The target is a DUF3892 domain-containing protein from Vibrio.

Target sequence: MKVATCVKKDEKGNITNIGFNNNKMTVTYGVAMLMTENGETNLEISETKDGKRYLRQKGDESLSNNLDNLPICS

Starting nanobody, numbered sequentially: QVQLQESGGGLVQAGGSLRLSCAASERLSSIEVMGWFRQAPGREREFLAQIVPSDGETYYAESVKDRTTISRDNAKNTVYLEMNNLNADDTGIYFCAAAVVYRRGGTTGQIYWGQGTQVTVSS

Computed backbone of the complex, before any changes:
Amino acid sequence: MKVATCVKKDEKGNITNIGFNNNKMTVTYGVAMLMTENGETNLEISETKDGKRYLRQKGDESLSNNLDNLPICS
Amino acid sequence: QVQLQESGGGLVQAGGSLRLSCAASERLSSIEVMGWFRQAPGREREFLAQIVPSDGETYYAESVKDRTTISRDNAKNTVYLEMNNLNADDTGIYFCAAAVVYRRGGTTGQIYWGQGTQVTVSS
């Protein structure tokens, strides 16, 4: 089970990469989506009201994207 | 919507090689990452390799990295998987997948899967 511990963001604040297992493995957002779809991460895929999919941490019922609260990968 | 079509599966002798193709219905430039996965009977699907079409960056599962190559041909909207030195544990259904990612007021995406192509390794 891979555990998300940090993120990388672009200059507009959009997540570009997710780091797992204390930054031992950092992948692009799309790769993290594929891994999550395949049951490999502690993340889940949720949907916006208009049907767009996104990654979030499991068990968080907030409407905000809880991945934004992870520290920036060093 | 991205449609993915795998080809190149079949029966392969142990010690041989597989060469699979995955044709995408969209330009590869509109796809953030494409990957190959496989599923053996009674087991969970496992990641093999991925490629970012825009810059060609690749990542491989540790278990197969020494005998596996993923590549792309942007002009043909196609991604390829080559794997050498096959053994019986490589038998399974091989799937192509694609992730499209949007960064507009947050990051979202979509995931598309092909139907898979069977690879059977005989001893």

All structures and binding outcomes here were computed, not measured.

## Mutant 1: Y59F

Binder Y59, in CDR2, only grazed target T26. For this binder, Y59F was predicted to be binding-neutral. The phenylalanine rested against target V27, suggesting that the hydroxyl was dispensable in this pose. The starting design was kept.

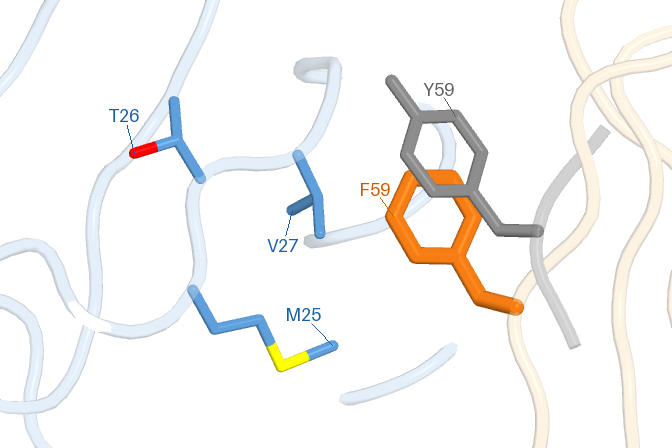
Y59F near target M25, T26 and V27, with the old side chain gray, the new one orange and target residues blue. In every panel, a dashed line is a polar contact in that particular model; only those that persist from model to model count as bonds in the text.

## Mutant 2: V101S/T107F/G109A

In the binder's CDR3, V101 brushed target Y29 and G30, T107 hydrogen-bonded to target I15 and Y29, and G109 paired backbones with target R53. With V101S/T107F/G109A, predicted affinity fell sharply, and no reliable pose emerged. A bulky ring replacing the small, polar T107 may have disrupted the loop, though the edits could not be separated.

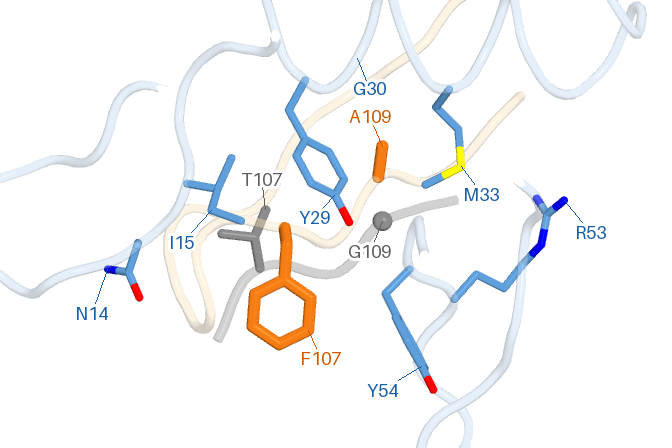
T107F and G109A with target I15, Y29, M33 and R53.

## Mutant 3: Q50N

Binder Q50, in CDR2, lay against V31 on the target's helix. With Q50N introduced, predicted affinity rose. The shorter asparagine barely reached target V31 and L34, but binder E32 gained hydrogen bonds to target T28 and the Y29 backbone. Perhaps the binder settled in a way that favored CDR1. This became the best design so far.

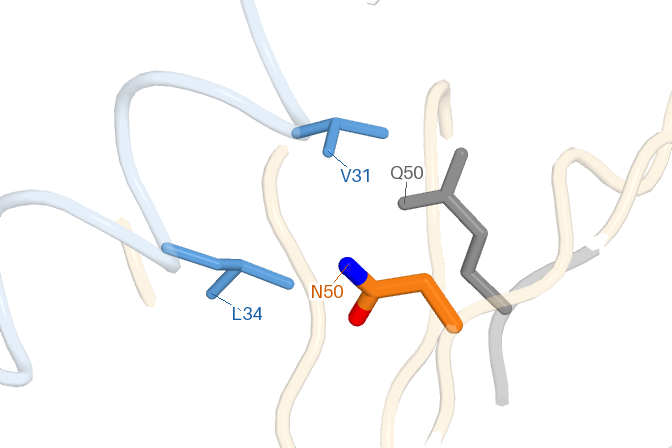
Q50N with target V31 and L34.

## Mutant 4: N50Q/Y59F/G109A

Binder N50 skimmed target V31 and L34, Y59 skimmed target M25, and G109 bonded to target R53. Once N50Q/Y59F/G109A was introduced, the nanobody became a weaker predicted binder. Q50, F59 and A109 packed against target V31, M25 and M33 respectively, but binder E32 lost its bond to target Y29. Extra packing apparently did not guarantee a better fit.

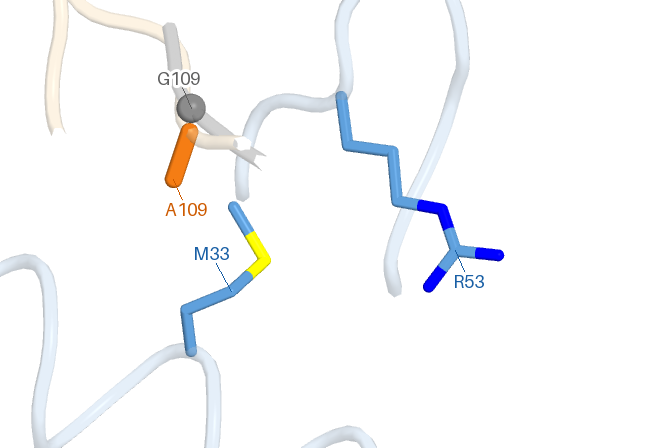
G109A with target M33 and R53.

## Mutant 5: G109A

Binder G109 shared a backbone hydrogen bond with R53, on a target strand. In the G109A variant, modelled binding was weaker than in the best design so far. Alanine kept that bond and reached target M33, but binder Q110 came off target R53. In this background, the added methyl may have nudged the loop out of place.

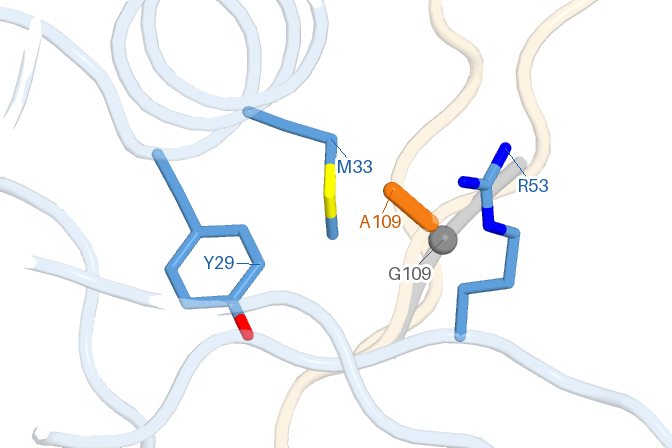
G109A with target Y29, M33 and R53.

## Mutant 6: V33I/Y59F

Binder V33, in CDR1, sat against target G30, V31 and L34, while Y59 grazed target M25. V33I/Y59F was predicted to hinder binding. Isoleucine reached nothing new, and F59 had no steady contact. Since Y59F had been neutral earlier, crowding by I33 against the helix was a plausible cause.

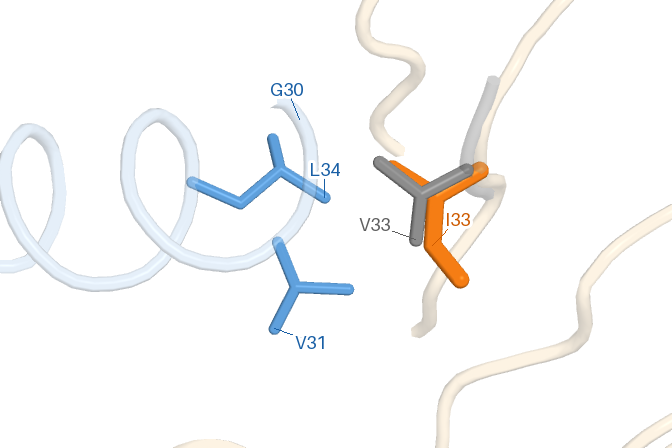
V33I with target G30, V31 and L34.

## Mutant 7: G109A/I111L

Binder G109 bonded to target R53, and I111, also in CDR3, covered target M33, L34 and E37. With G109A/I111L, computed affinity fell. Leucine kept those partners, but binder G106 and T107 lost hydrogen bonds to target N14 and I15. G109A alone had already hurt this design, so it could account for the drop.

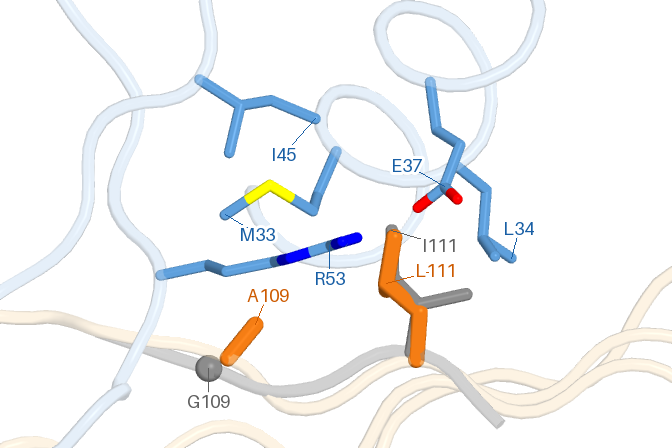
G109A and I111L with target M33, L34, E37 and R53.

## Mutant 8: I111L

Binder I111 lay across target M33, L34 and E37. With I111L introduced, predicted affinity held steady. Leucine covered the same patch, which seemed to accept either branching pattern in a hydrophobic side chain of this size. The edit was not kept here.

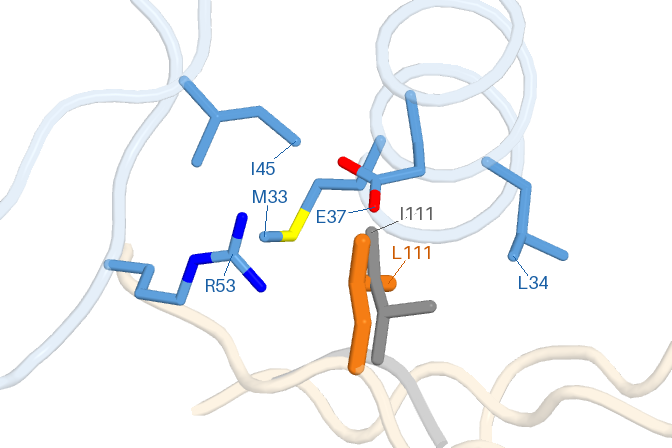
I111L with target M33, L34 and E37.

## Mutant 9: Q110E

Binder Q110, in CDR3, hydrogen-bonded to the backbone of target G51 and leaned on target R53. Once Q110E was introduced, the nanobody was predicted to bind neither more tightly nor more weakly. Glutamate made only glancing contacts and no salt bridge to the arginine, suggesting that this position contributed little.

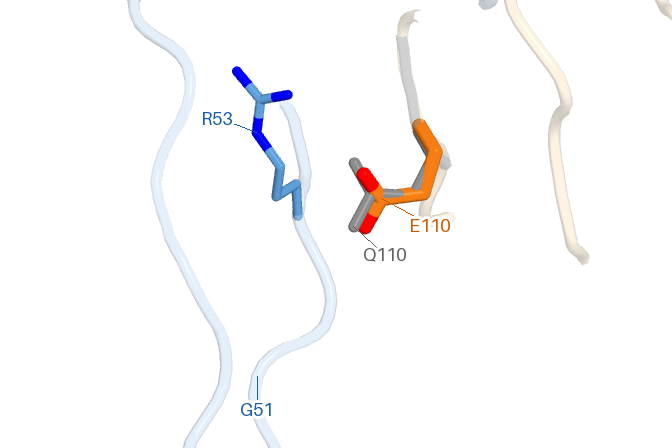
Q110E with target G51 and R53.

## Mutant 10: S30N

Binder S30, in CDR1, had no steady target contact. In the S30N variant, modelled binding was about as strong as in the best design so far. Asparagine found no partner either, which probably explained the indifference.

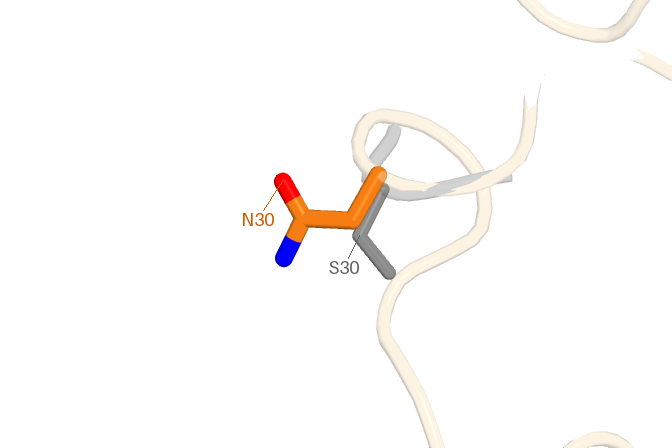
S30N, with no target residue close enough to draw.

## Mutant 11: G105R/G109A

Binder G105, in CDR3, made no lasting target contact, while G109 bonded to target R53. G105R/G109A was predicted to hinder binding severely. Arginine gained no partner, and binder G106 lost its bond to target N14. The drop exceeded that of G109A alone, so the loop may have needed glycine's flexibility at 105.

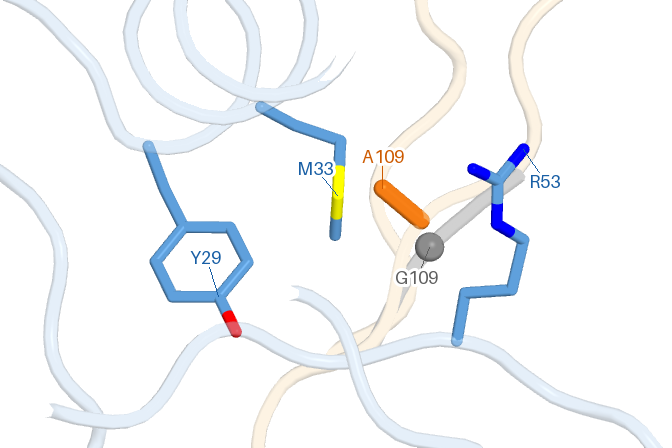
G109A with target Y29, M33 and R53.

## Mutant 12: N50Q/V52T/I111L

Binder N50 grazed target V31 and L34, V52 in CDR2 grazed target T28 and V31, and I111 covered target M33, L34 and E37. With N50Q/V52T/I111L, predicted affinity rose, making this the best design so far.

The restored Q50 now packed against target V27 and V31 and hydrogen-bonded to the T28 backbone. Binder F37, in the framework, gained target L34 and M35, while T52 barely met the target and L111 kept its partners. The combination seemed to seat CDR2 and the framework better, though no single edit could be credited.

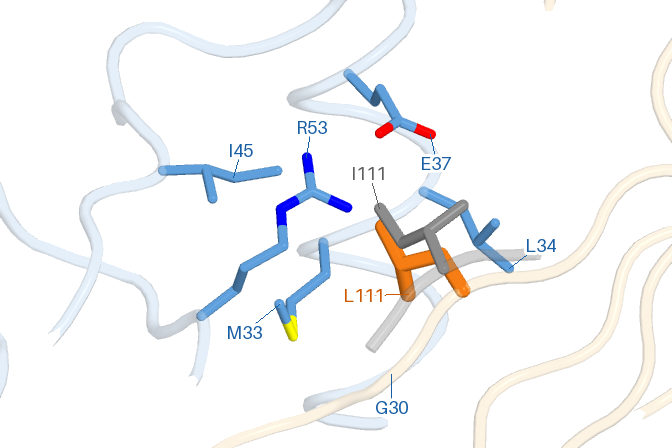
I111L with target M33, L34 and E37.

## Mutant 13: Y59F/R103N/G105R

Binder Y59 now hydrogen-bonded to the backbone of target K24 and lay on M25 and V27. Binder R103, in CDR3, touched target N14 and bonded to I15, while G105 had no partner. With Y59F/R103N/G105R introduced, computed affinity fell steeply. F59 kept its packing but had no hydroxyl for K24, N103 held only target N14, and R105 again touched nothing steadily. Losing the hydroxyl and the glycine may both have mattered.

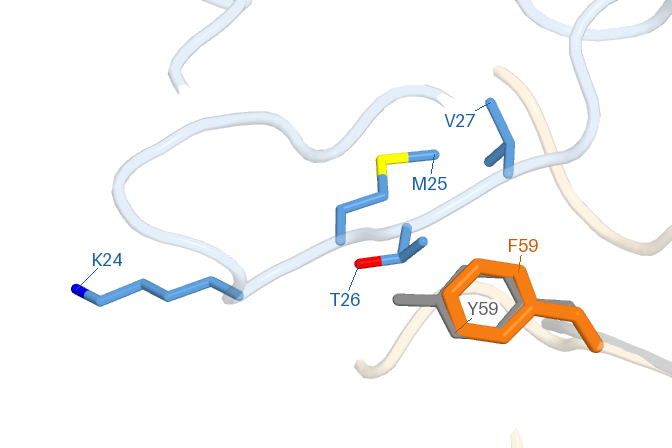
Y59F with target K24, M25, T26 and V27.

## Mutant 14: Q50R/G109P/L111S

Binder Q50 engaged target V27, T28 and V31, G109 bonded to target R53, and L111 covered the target helix. Once Q50R/G109P/L111S was introduced, the nanobody became a far weaker predicted binder. R50 retained only target V31, and proline, lacking a backbone NH, lost the R53 bond. Serine hydrogen-bonded to target E37 and R53 but left L34. Those polar contacts apparently could not repay the losses.

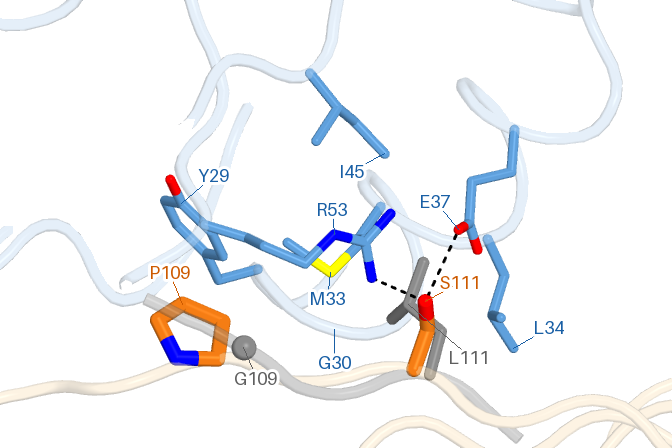
G109P and L111S with target M33, L34, E37 and R53.

## Mutant 15: E32D/Y59W/T107S

Binder E32 hydrogen-bonded to target T28 and G30, Y59 to target K24, and T107 to target Y29. In the E32D/Y59W/T107S variant, modelled binding was weaker than in the best design so far. Aspartate lost contact, probably being too short, and tryptophan only brushed target T26. Serine kept target Y29 and added a bond to I15, making it the least likely culprit.

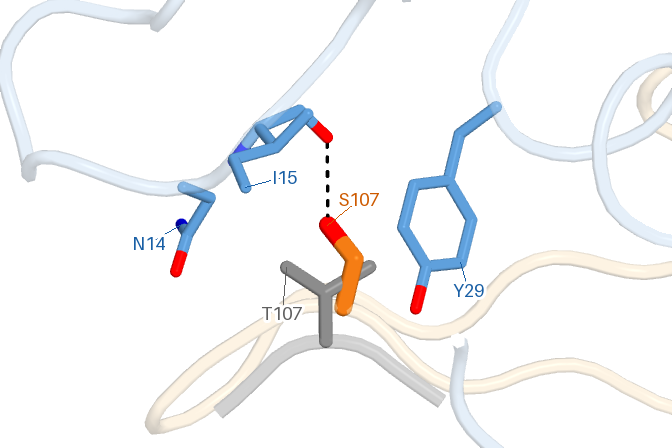
T107S with target N14, I15 and Y29.

## Mutant 16: R103N/G109A

Binder R103 touched target N14 and bonded to the I15 backbone, and G109 bonded to target R53. R103N/G109A was predicted to help binding, and became the best design so far. N103 kept only target N14, while A109 preserved the R53 bond and packed against target Y29 as well as M33.

Both edits had appeared in poorer mutants, so context evidently mattered. The methyl may have fitted better after the edits of mutant 12 or alongside N103, but neither edit was tested alone on this background.

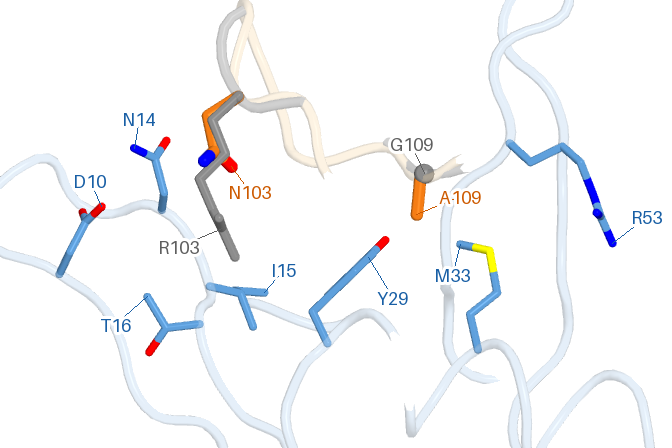
R103N and G109A with target N14, I15, Y29, M33 and R53.

## Mutant 17: E32D/Y59R/Y112P

Binder E32 rested on target T28, Y59 held target K24, M25 and V27, and Y112 in CDR3 grazed target L34. With E32D/Y59R/Y112P, predicted affinity fell sharply. The pose shifted, and R59 left the target strand for M35 and a salt bridge with E40. D32 barely met the target and P112 made no steady contact. Losing the tyrosine anchor at 59 or distorting CDR3 with proline could have been responsible.

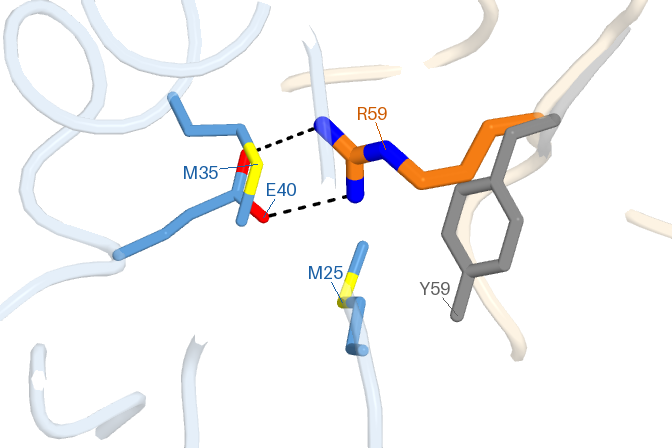
Y59R with target M25, M35 and E40, the old binder laid onto the new pose.

## Mutant 18: V33I/Y59R/T108L

Binder V33 packed against target T28, G30 and V31, Y59 held the target's K24 strand, and T108 in CDR3 lay on target K52 and R53. With V33I/Y59R/T108L introduced, predicted affinity fell heavily. No trustworthy pose remained, so contacts could not explain the result, although V33I and Y59R had each featured in weaker mutants.

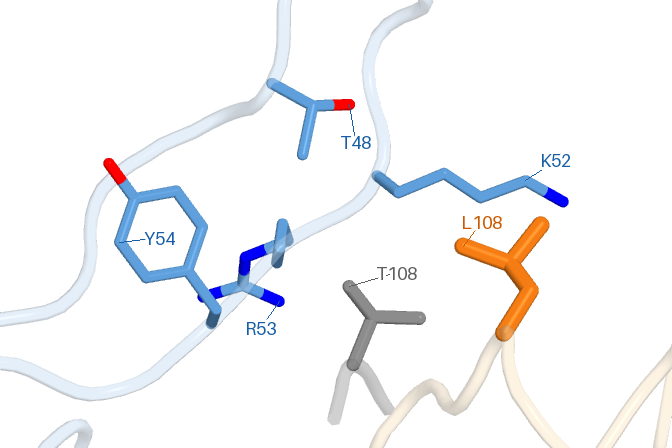
T108L with target T48, K52, R53 and Y54, the variant laid onto the earlier design's pose.

## The final design

Mutant 16 was the best overall, differing from the start by V52T/R103N/G109A/I111L. It had a confidently modelled interface and was predicted to bind far better than the starting nanobody.

Final sequence: QVQLQESGGGLVQAGGSLRLSCAASERLSSIEVMGWFRQAPGREREFLAQITPSDGETYYAESVKDRTTISRDNAKNTVYLEMNNLNADDTGIYFCAAAVVYNRGGTTAQLYWGQGTQVTVSS

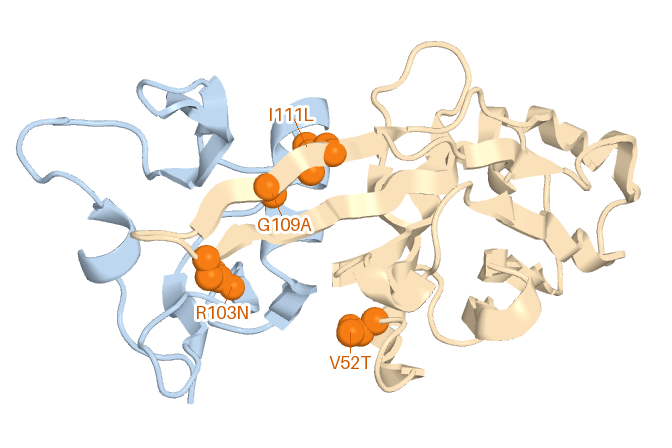
The final complex, with the target pale blue, the binder pale orange and side chains changed from the start as orange spheres.

## What this target wants

The predictions favored hydrophobic cover over the target helix from Y29 to M35, supplied by binder V33, F37, F47, A97, A99, L111 and W113. Valine suited 33, and leucine or isoleucine suited 111. Along the target's K24 to T28 strand, they favored tyrosine at binder 59, for its ring and hydroxyl, glutamate at 32, and glutamine at 50 when accompanied by T52 and L111.

In CDR3, they favored glycine at 105, a small polar residue at 107, and a residue at 109 that preserved the backbone bond to target R53. Alanine worked there only in the final context, with N103.

Binder positions 30 and 110 tolerated the edits tried but offered no predicted gain. The predictions argued against combinations containing arginine at 50, 59 or 105, proline at 109 or 112, aspartate at 32, serine at 111, or extra bulk at 33, 107 or 108, although none of those edits was tested alone.